# Editing a minibinder against mouse apolipoprotein M

The target was mouse apolipoprotein M: MFHQVWAALLSLYGLLFNSMNQCPEHSQLTALGMDDTETPEPHLGLWYFIAGAASTTEELATFDPVDNIVFNMAAGSAPRQLQLRATIRTKSGVCVPRKWTYRLTEGKGNMELRTEGRPDMKTDLFSSSCPGGIMLKETGQGYQRFLLYNRSPHPPEKCVEEFQSLTSCLDFKAFLVTPRNQEACPLSSK

The starting design was a 74-residue helical minibinder: MSLLAEINERLKNASEDEFEKFMRFERLYMKAYEAGDKEAERRIYEAFRKFMKEDLGFSDENVEDQFRRLRGER

Backbone model:
């Protein structure tokens, strides 16, 4: 009896506390910018997809068959061009290589990436409080989603919890965490 | 070359539309399989098998191997 009452009180307290003061203002969402002298160099190299958040589960449904994604961000062959080479390991164990080309847009003091061939797609980079982490906000026709990446395929669970808390407060209530139970596929060199 | 390696080779050159359709079929099949919905599983199996063979160039052996892997049968 005492422990059931205690557990109920803790649950109620947690709900009340969260509803009153758990949504940090947009001030905790810090866009990564390029100053006049910086290149994208700090963001190049290997990244692992960890989690996604969106307004609806349908906006995350393309990730349902995914076990893990590893990708390499590299400088492209043209100025202000970035080449993303990724390989998706599905839950069934197949490897699906994908390639995207981004262009950095001029402008507002933040890094904005535009996907070549998808002019309606914009990607904004945001800092993460988690070591080795970065957040991306993808905006397209009729959808927005936040994506959490990390240099490690197995960041601390706290990193995922903080990401979920932040995006839930921003009203992105649908949430997905990749399993990452299988080895990453080899990256394509082409 | 192993059957998995053959499947990976077929998927390497998939168009964006083919990739999205492949991922959608995998999601739909697994949903029906895990729910025990045999009628949906059968319909999705037939459509997915046709897509894999006709659009992605899978052999019959590739298709059967993929479905064994989806079902966790190795």
């Amino acid at each position: 009896m005492f422990h059931q009452v205690w557990a109920a009180l803790l649950s109620l307290y947690g709900l009340l506390f969260n509803s009153m003061n758990q949504c940090p203002e947009h001030s905790q969402l810090t866009a990564l910018g390029m100053d006049d002298t910086e290149t994208p160099e700090p963001h190049l190299g290997l990244w692992y997809f960890i989690a996604g958040a969106a307004s609806t589960t349908e906006e995350l449904a393309t990730f349902d068959p995914v076990d893990n994604i590893v990708f390499n961000m590299a400088a492209g062959s043209a100025p202000r061009q970035l080449q993303l080479r990724a390989t998706i390991r599905t839950k069934s164990g197949v490897c699906v290589p994908r390639k995207w080309t981004y262009r950095l847009t001029e402008g507002k003091g933040n890094m904005e990436l535009r996907t070549e061939g998808r002019p309606d797609m914009k990607t904004d980079l945001f800092s993460s409080s988690c070591p080795g982490g970065i957040m991306l906000k993808e905006t397209g026709q009729g959808y927005q989603r936040f994506l959490l990446y990390n240099r490690s395929p197995h960041p601390p669970e706290k990193c995922v919890e903080e990401f979920q808390s932040l995006t839930s407060c921003l009203d992105f209530k649908a949430f997905l965490v990749t399993p990452r139970n299988q080895e990453a596929c080899p990256l394509s060199s082409k | 070359m192993s059957l998995l390696a053959e499947i990976n080779e077929r998927l390497k050159n998939a168009s964006e539309d083919e990739f999205e359709k492949f991922m959608r079929f995998e999601r739909l099949y697994m949903k029906a399989y895990e729910a025990g919905d045999k009628e949906a599983e059968r319909r999705i199996y037939e459509a997915f098998r046709k897509f894999m063979k006709e659009d992605l160039g899978f052999s019959d052996e590739n298709v059967e191997d993929q479905f064994r892997r989806l079902r966790g049968e190795r």

The site centred on target strands carrying I88, T90 and the stretch from G93 to R98, joined by a loop containing K91 and S92. Beside them lay a patch formed by A61, T62, D64 and P65. All structures and outcomes here were computed, and none was measured in an experiment.

In the starting model, binder helix 1 placed L4, I7 and L11 against target V94, while N8 hydrogen-bonded to the backbone of target C95 and K12 rested on target P97. In the following loop, the backbone of A14 hydrogen-bonded to target R98. Helix 2 set F19 against target I88, V96 and R98, and F22 against target V94, with M23, E26 and R27 reaching the patch around target P65. Binder E26 also met target S92, as did Q66, R69 and L70 from helix 4.

Each variant was made from the best design so far, called the incumbent, and compared with it. Edits always refer to binder residues.

## Variant 1: R10K

R10K scored about level with the starting design, which remained the incumbent. Neither arginine nor lysine at this helix 1 position made a lasting contact with the target. The swap also preserved the positive charge, so there was little for the interface to respond to.

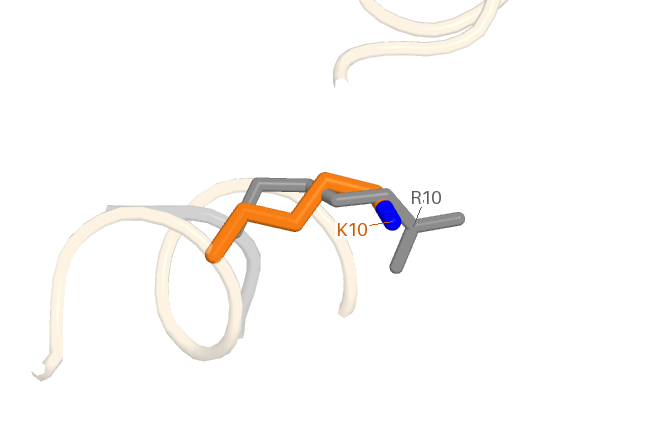
R10K is shown with no target residue near enough to draw, in the close-up colours of gray for the old side chain, orange for the new one and blue for the target. The close-ups each come from a single predicted structure, whose polar contacts are dashed; the description keeps to bonds found in a majority of the models.

## Variant 2: N8L, A14Y and M23W

Together, N8L, A14Y and M23W were predicted to weaken binding greatly, and they were dropped. The binder could no longer be placed reliably, so only the old contacts offered clues. Leucine cannot reproduce the side-chain hydrogen bond from N8 to target C95. Tyrosine added bulk where the loop met target R98, and tryptophan may have been too large for the space M23 occupied against target P65 and T90. Any of these could have contributed.

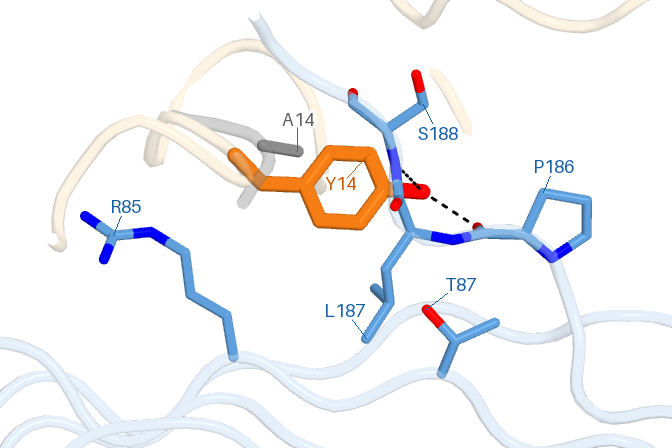
A14Y is shown near target R85, T87, P186, L187 and S188, with the old binder superimposed on the new pose.

## Variant 3: L4W, N8F and K12D

The combination of L4W, N8F and K12D scored far below the incumbent and was discarded. All three edits fell on the face of helix 1 that had run along target V94, C95 and P97, and the new binding geometry was uncertain. Large aromatic rings may have crowded the helix off the strand, and phenylalanine lacks the hydrogen-bonding amide of N8. The effect of reversing the charge at position 12 could not be separated from these.

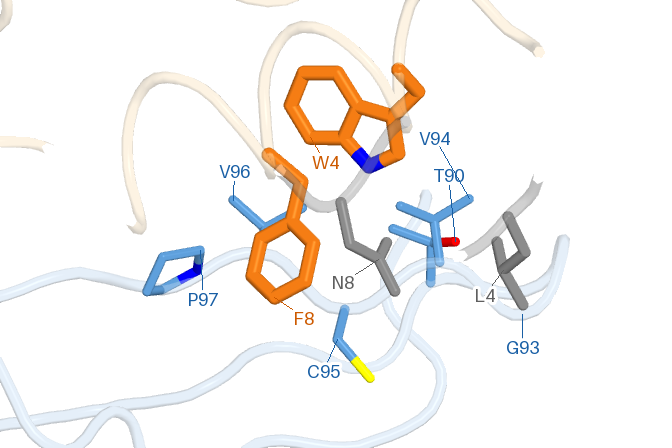
N8F and L4W are shown beside target T90 and the stretch from G93 to P97.

## Variant 4: K12Q, F25G and R68K

K12Q, F25G and R68K were predicted to strengthen binding greatly, and this variant became the incumbent. Q12 lay against target P97 as lysine had. Position 25 in helix 2 and position 68 in helix 4 had no persistent target contact before or after.

The contacts changed elsewhere: binder R27 and M30 settled against target P65, while binder R69 lost its hydrogen bond to the backbone of target S92. Removing the large ring at position 25 might have let helix 2 sit differently against the proline. That remained a guess, since none of the three edits was tested alone.

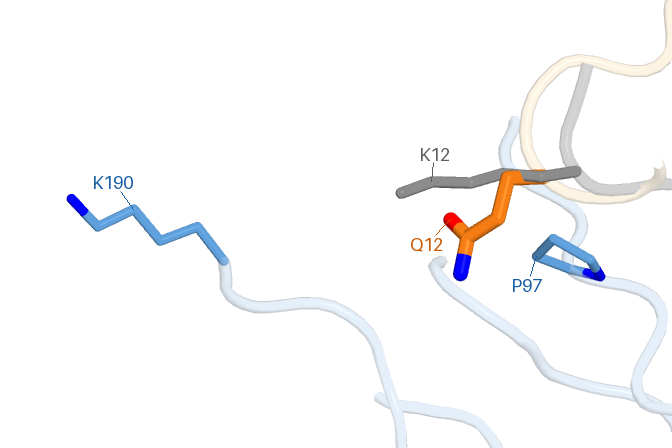
K12Q is shown with target P97 and K190.

## Variant 5: E16D, M23E and Q66H

With E16D, M23E and Q66H, the design scored far below the incumbent, and the edits were not kept. No trustworthy arrangement of the complex emerged. Previously, E16 had grazed target R98, M23 had lain against target P65 and T90, and Q66 had hydrogen-bonded to target S92. M23E was a plausible culprit, because burying a carboxylate against a proline ring strips away water without supplying a partner charge. The other edits could have shared the blame.

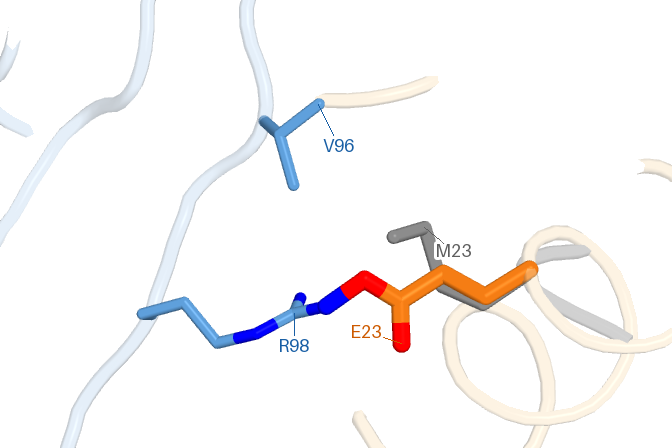
M23E is shown with target V96 and R98, after overlaying the old binder on the new pose.

## Variant 6: N8V

N8V left predicted binding essentially unchanged, so N8 stayed. Valine gave up the hydrogen bond to the backbone of target C95 and only brushed V94, C95 and P97. Binder I7, L11 and F22 lost contact with target V94, but L11 reached target V96, and the backbones of L11 and Q12 hydrogen-bonded to target R98. These gains may have offset the losses. Losing the N8 hydrogen bond was therefore unlikely to be the whole explanation for variants 2 and 3.

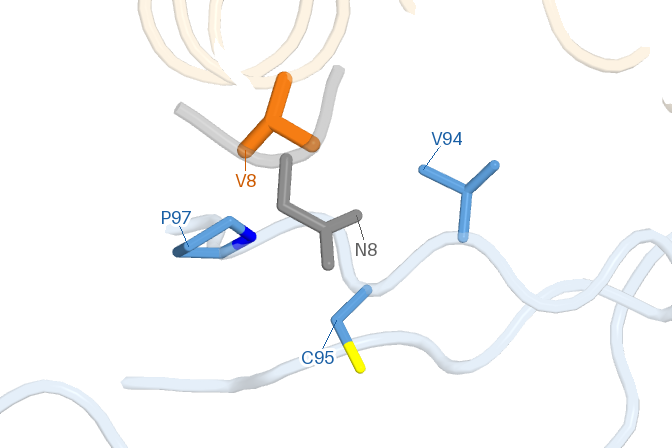
N8V is shown next to target V94, C95 and P97.

## Variant 7: M30R

M30R scored above the incumbent and was carried forward. On helix 2, methionine had rested against target P65, whereas arginine lay alongside target K91. The long carbon chains of arginine and lysine can fit together, but their positive charges would normally repel. The contacts did not explain this gain, and they gave no reason to pair like charges on purpose.

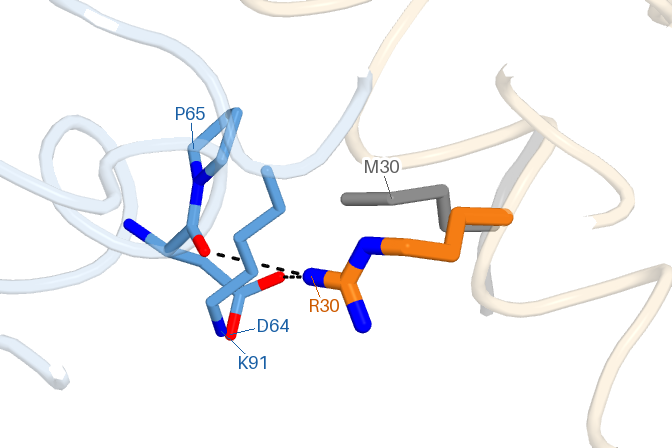
M30R is shown among target D64, P65 and K91.

## Variant 8: L70I

L70I made no clear difference to predicted binding and was not adopted. Leucine on helix 4 had leaned on target S92, which isoleucine, branching nearer the backbone, only skimmed. Elsewhere, binder Q12 and N13 gained hydrogen bonds to target K190, and E26 gained one to the backbone of target S92. Binder Q12 left target P97, and the charge of R30 was no longer close to target K91. All this rearrangement brought no net advantage.

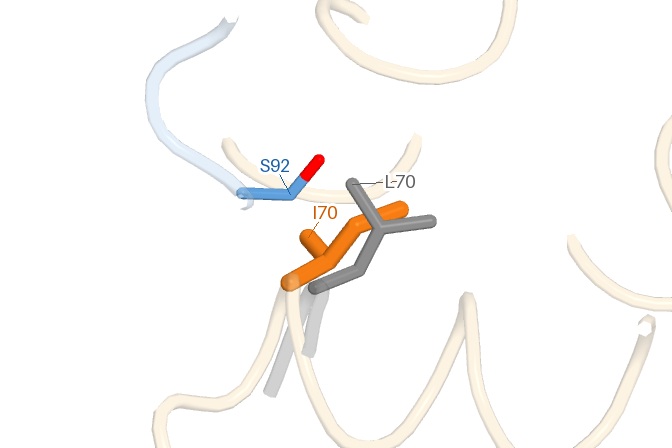
L70I is shown beside target S92.

## Variant 9: A14I

A14I was predicted to strengthen binding, and it joined the incumbent. By this stage A14, in the loop between helices 1 and 2, made only marginal contact with target R98. With isoleucine, the backbone hydrogen bond to R98 seen in the starting design returned. Because that bond used the binder's main chain, the side chain probably helped indirectly, perhaps by restricting the loop to a suitable shape, as beta-branched residues can.

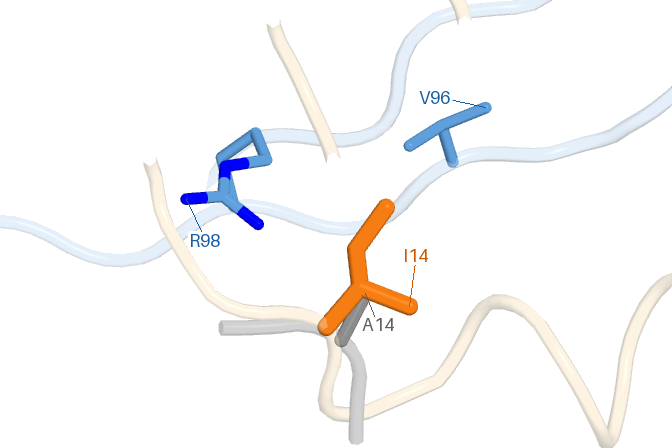
A14I is shown with target V96 and R98.

## Variant 10: R27W, R30Q and L70Y

R27W, R30Q and L70Y together scored below the incumbent and were set aside. R27 had stretched across target A61, D64 and P65. Tryptophan kept the latter two and hydrogen-bonded to D64. Q30 left target K91 and just grazed S92, while Y70 maintained the contact with S92. Binder E26 gained a hydrogen bond to target T90, but I7 lost target V94 and R69 lost target S92.

Removing two arginines near the acidic target D64 may have been costly, or the new rings may have disturbed the fit. In either case, new hydrogen bonds did not guarantee a better prediction.

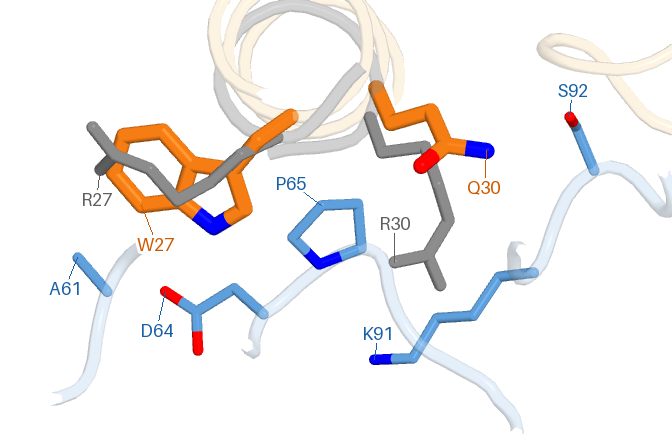
R27W and R30Q are shown with target A61, D64, P65, K91 and S92.

## Variant 11: R27V

R27V scored on a par with the incumbent, which stayed in place. The short valine still touched target P65 but no longer reached A61 or D64. Binder E26 also came away from target P65, and R30 from target K91. Neither the reach nor the charge of R27 appeared essential when it was the only residue changed.

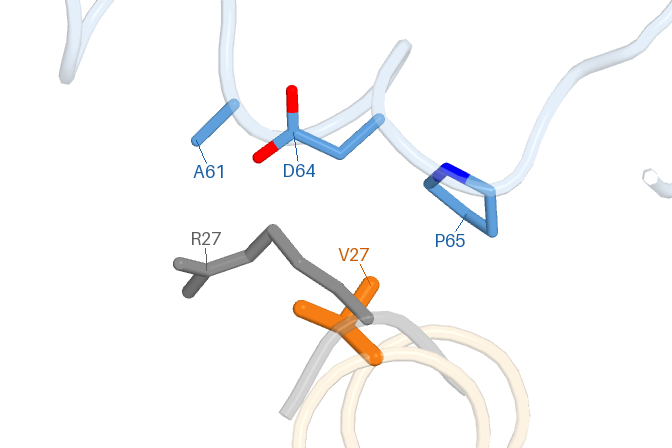
R27V is shown near target A61, D64 and P65.

## Variant 12: L70Q

Predicted binding held steady with L70Q, and leucine was retained. Glutamine sat against target S92 much as leucine had. A small polar loop residue offers little hydrophobic surface to bury, which may be why polar and nonpolar partners did about equally well here.

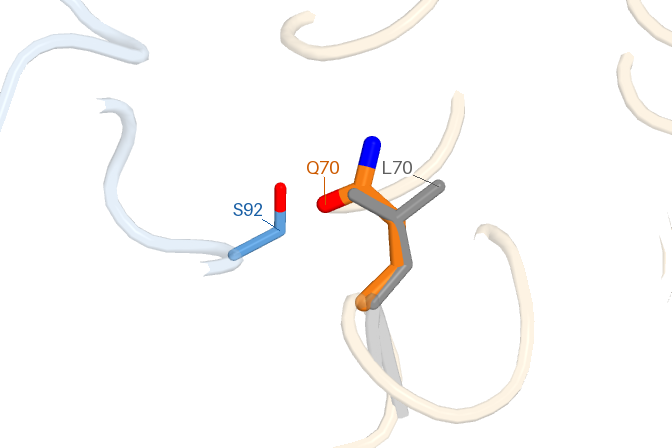
L70Q is shown next to target S92.

## Variant 13: N8E, Q12K and M23I

The variant carrying N8E, Q12K and M23I scored about the same as the incumbent and did not replace it. E8 was modelled as keeping the hydrogen bond to the backbone of target C95. Position 12 exchanged a faint contact with target P97 for one with the like-charged target K190. I23 stayed on target P65 and swapped T90 for T62.

Binder R30 moved from target K91 to a salt bridge and a backbone hydrogen bond with target D64. Meanwhile, binder I7 and L11 lost target V94, with L11 shifting to V96. The better charge pairing at R30 may have been cancelled by the changes along helix 1.

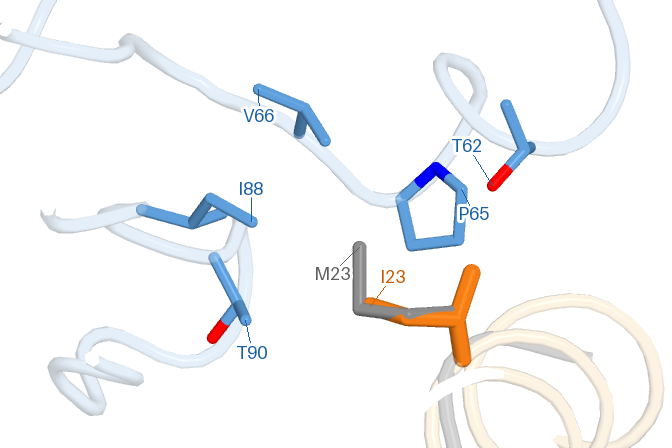
M23I is shown among target T62, P65, V66, I88 and T90.

## Variant 14: Q12E, E16P and R30I

Q12E, E16P and R30I had little net effect on predicted binding and were not carried forward. E12 hydrogen-bonded to target S188 in place of a light touch on P97. P16 removed the salt bridge that E16 made with target R98 in the incumbent, and binder I14 lost its backbone bond to R98. I30 left target K91 without finding another partner. The contacts did not readily explain why so much could be given up, although exposed salt bridges often contribute little.

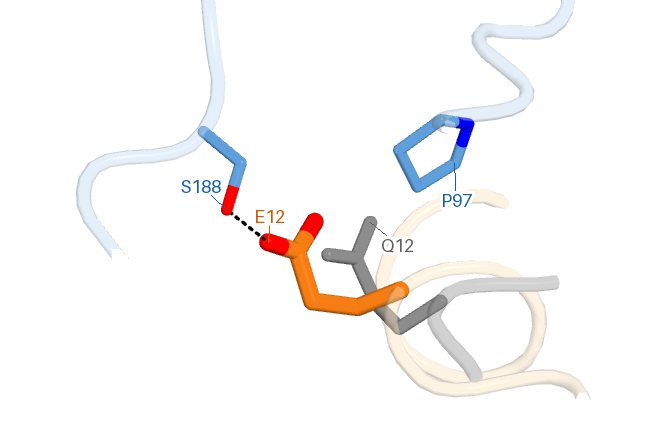
Q12E is shown with target P97 and S188.

## Variant 15: Q66T

Q66T roughly tied with the incumbent, so glutamine remained. The shorter threonine on helix 4 lost the hydrogen bond to target S92 and made no sustained contact. Binder E26 traded its contact with target P65 for a hydrogen bond to T90, and R30 no longer rested on target K91. The Q66 bond seemed either minor or easily replaced.

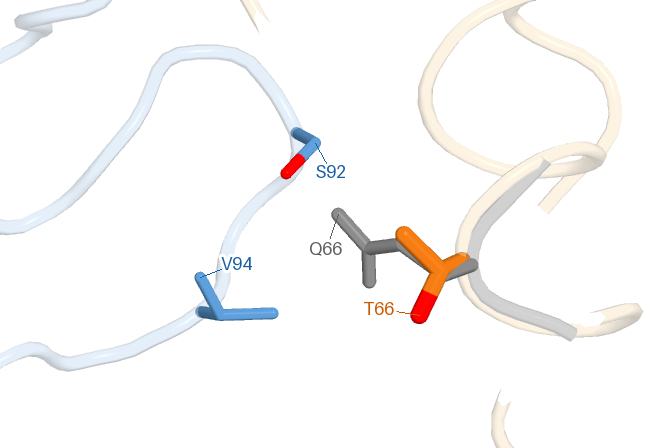
Q66T is shown near target S92 and V94.

## Variant 16: Q66L

Q66L was predicted neither to strengthen nor to weaken binding appreciably, and it was not kept. Leucine, whose side chain cannot hydrogen-bond, made only glancing contact with target S92 and V94, while binder E26 gained contact with target T90. Together with Q66T, this suggested that losing the bond to S92 did not by itself account for variant 5.

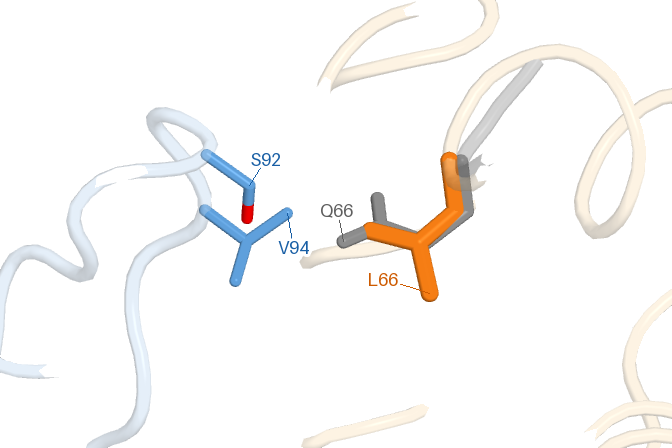
Q66L is shown with target S92 and V94.

## Variant 17: R30H

R30H scored about even with the incumbent, and arginine stayed. Histidine gave up both the contact with target K91 and the closeness of like charges, and it engaged nothing else consistently. The earlier gain from M30R thus probably did not depend on a specific interaction with K91. Replacing methionine may have mattered more than introducing arginine.

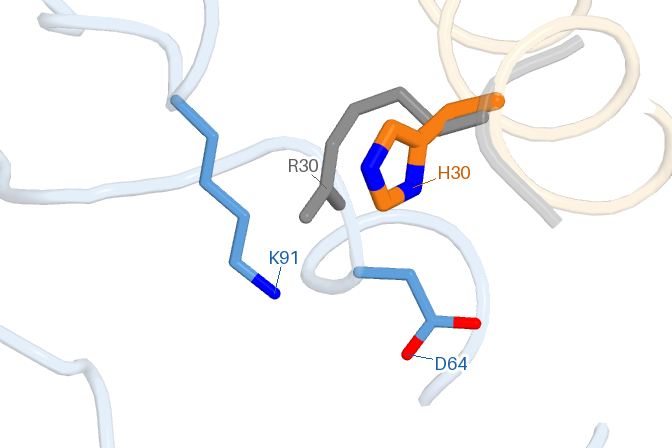
R30H is shown with target D64 and K91.

## Variant 18: I44V

I44V was neutral for predicted binding and left the incumbent unchanged. Position 44, in helix 3, had no regular target partner with either side chain. Trimming one carbon there apparently did little to the helices that formed the interface.

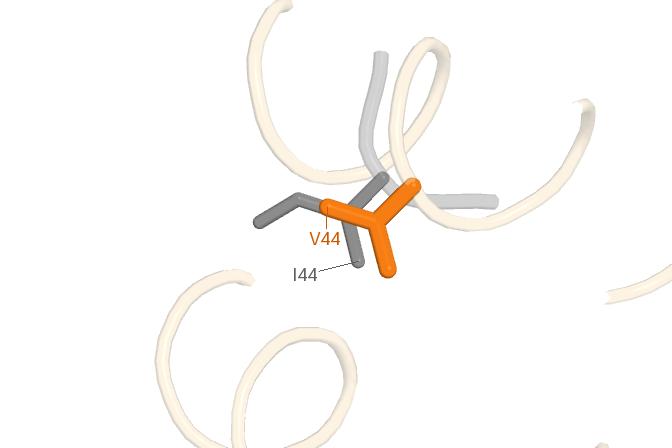
I44V is shown without target residues, as none lay close enough to draw.

## Variant 19: M23I

On its own, M23I scored much like the incumbent and was not adopted. As in variant 13, isoleucine kept target P65 and touched T62 instead of T90. Binder E16 lost its salt bridge with target R98, and R30 slipped off target K91. A medium-sized hydrophobic side chain seemed sufficient here, whether flexible or branched.

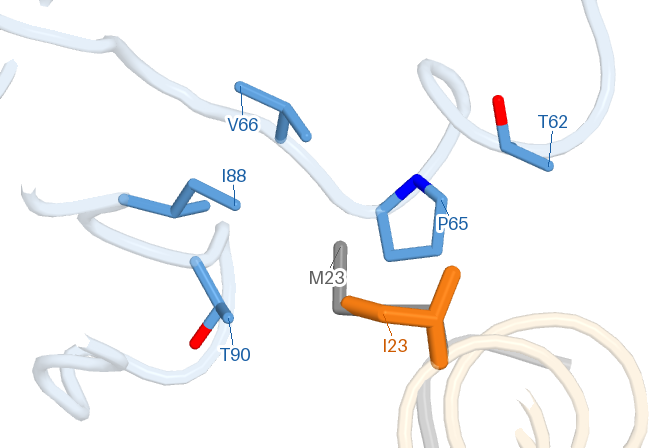
M23I is shown beside target T62, P65, V66, I88 and T90.

## The final design

The best design overall was variant 9, carrying K12Q, A14I, F25G, M30R and R68K. It scored far above the starting design, and its interface was predicted with confidence.

Its sequence was: MSLLAEINERLQNISEDEFEKFMRGERLYRKAYEAGDKEAERRIYEAFRKFMKEDLGFSDENVEDQFKRLRGER

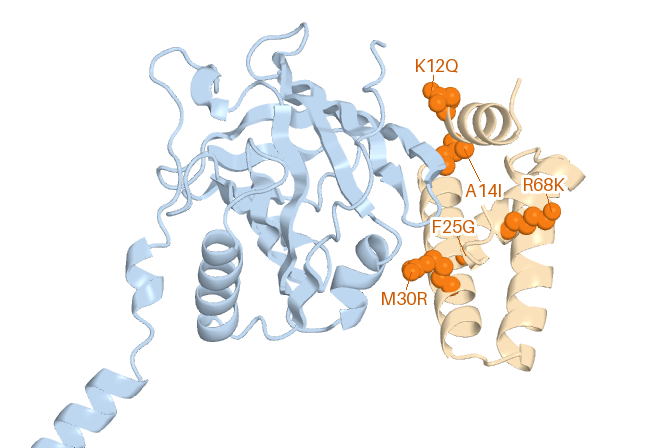
The whole final complex is shown with the target in pale blue, the binder in pale orange and the side chains that differ from the start as orange spheres.

## What this target wants from a binder

The predictions favored a hydrophobic face against the target strands. Aliphatic L4, I7 and L11 surrounded target V94, while aromatic F19 and F22 together covered target I88, V94, V96 and R98. Most of these binder positions were never edited, so the case for them rested on modelled contacts. Against target P65, binder position 23 suited methionine or isoleucine. Beside target C95, position 8 accepted the modestly sized asparagine, valine or, alongside other edits, glutamate.

Among single edits, the predictions preferred isoleucine to alanine in the loop at position 14, near target R98, and arginine to methionine at position 30, where histidine did about as well. The largest step came from K12Q, F25G and R68K as a group. The rim was tolerant: positions 27, 66 and 70 each accepted polar or nonpolar residues, and individual hydrogen bonds and salt bridges were poor guides to the outcome.

The predictions disfavored combinations that put new large aromatics at interface positions 4, 8, 14 or 23 and, less severely, at 27 and 70. They also disfavored the combination that placed a charge at position 23. Those edits were only tried in groups, so they marked risks to avoid rather than proven individual causes.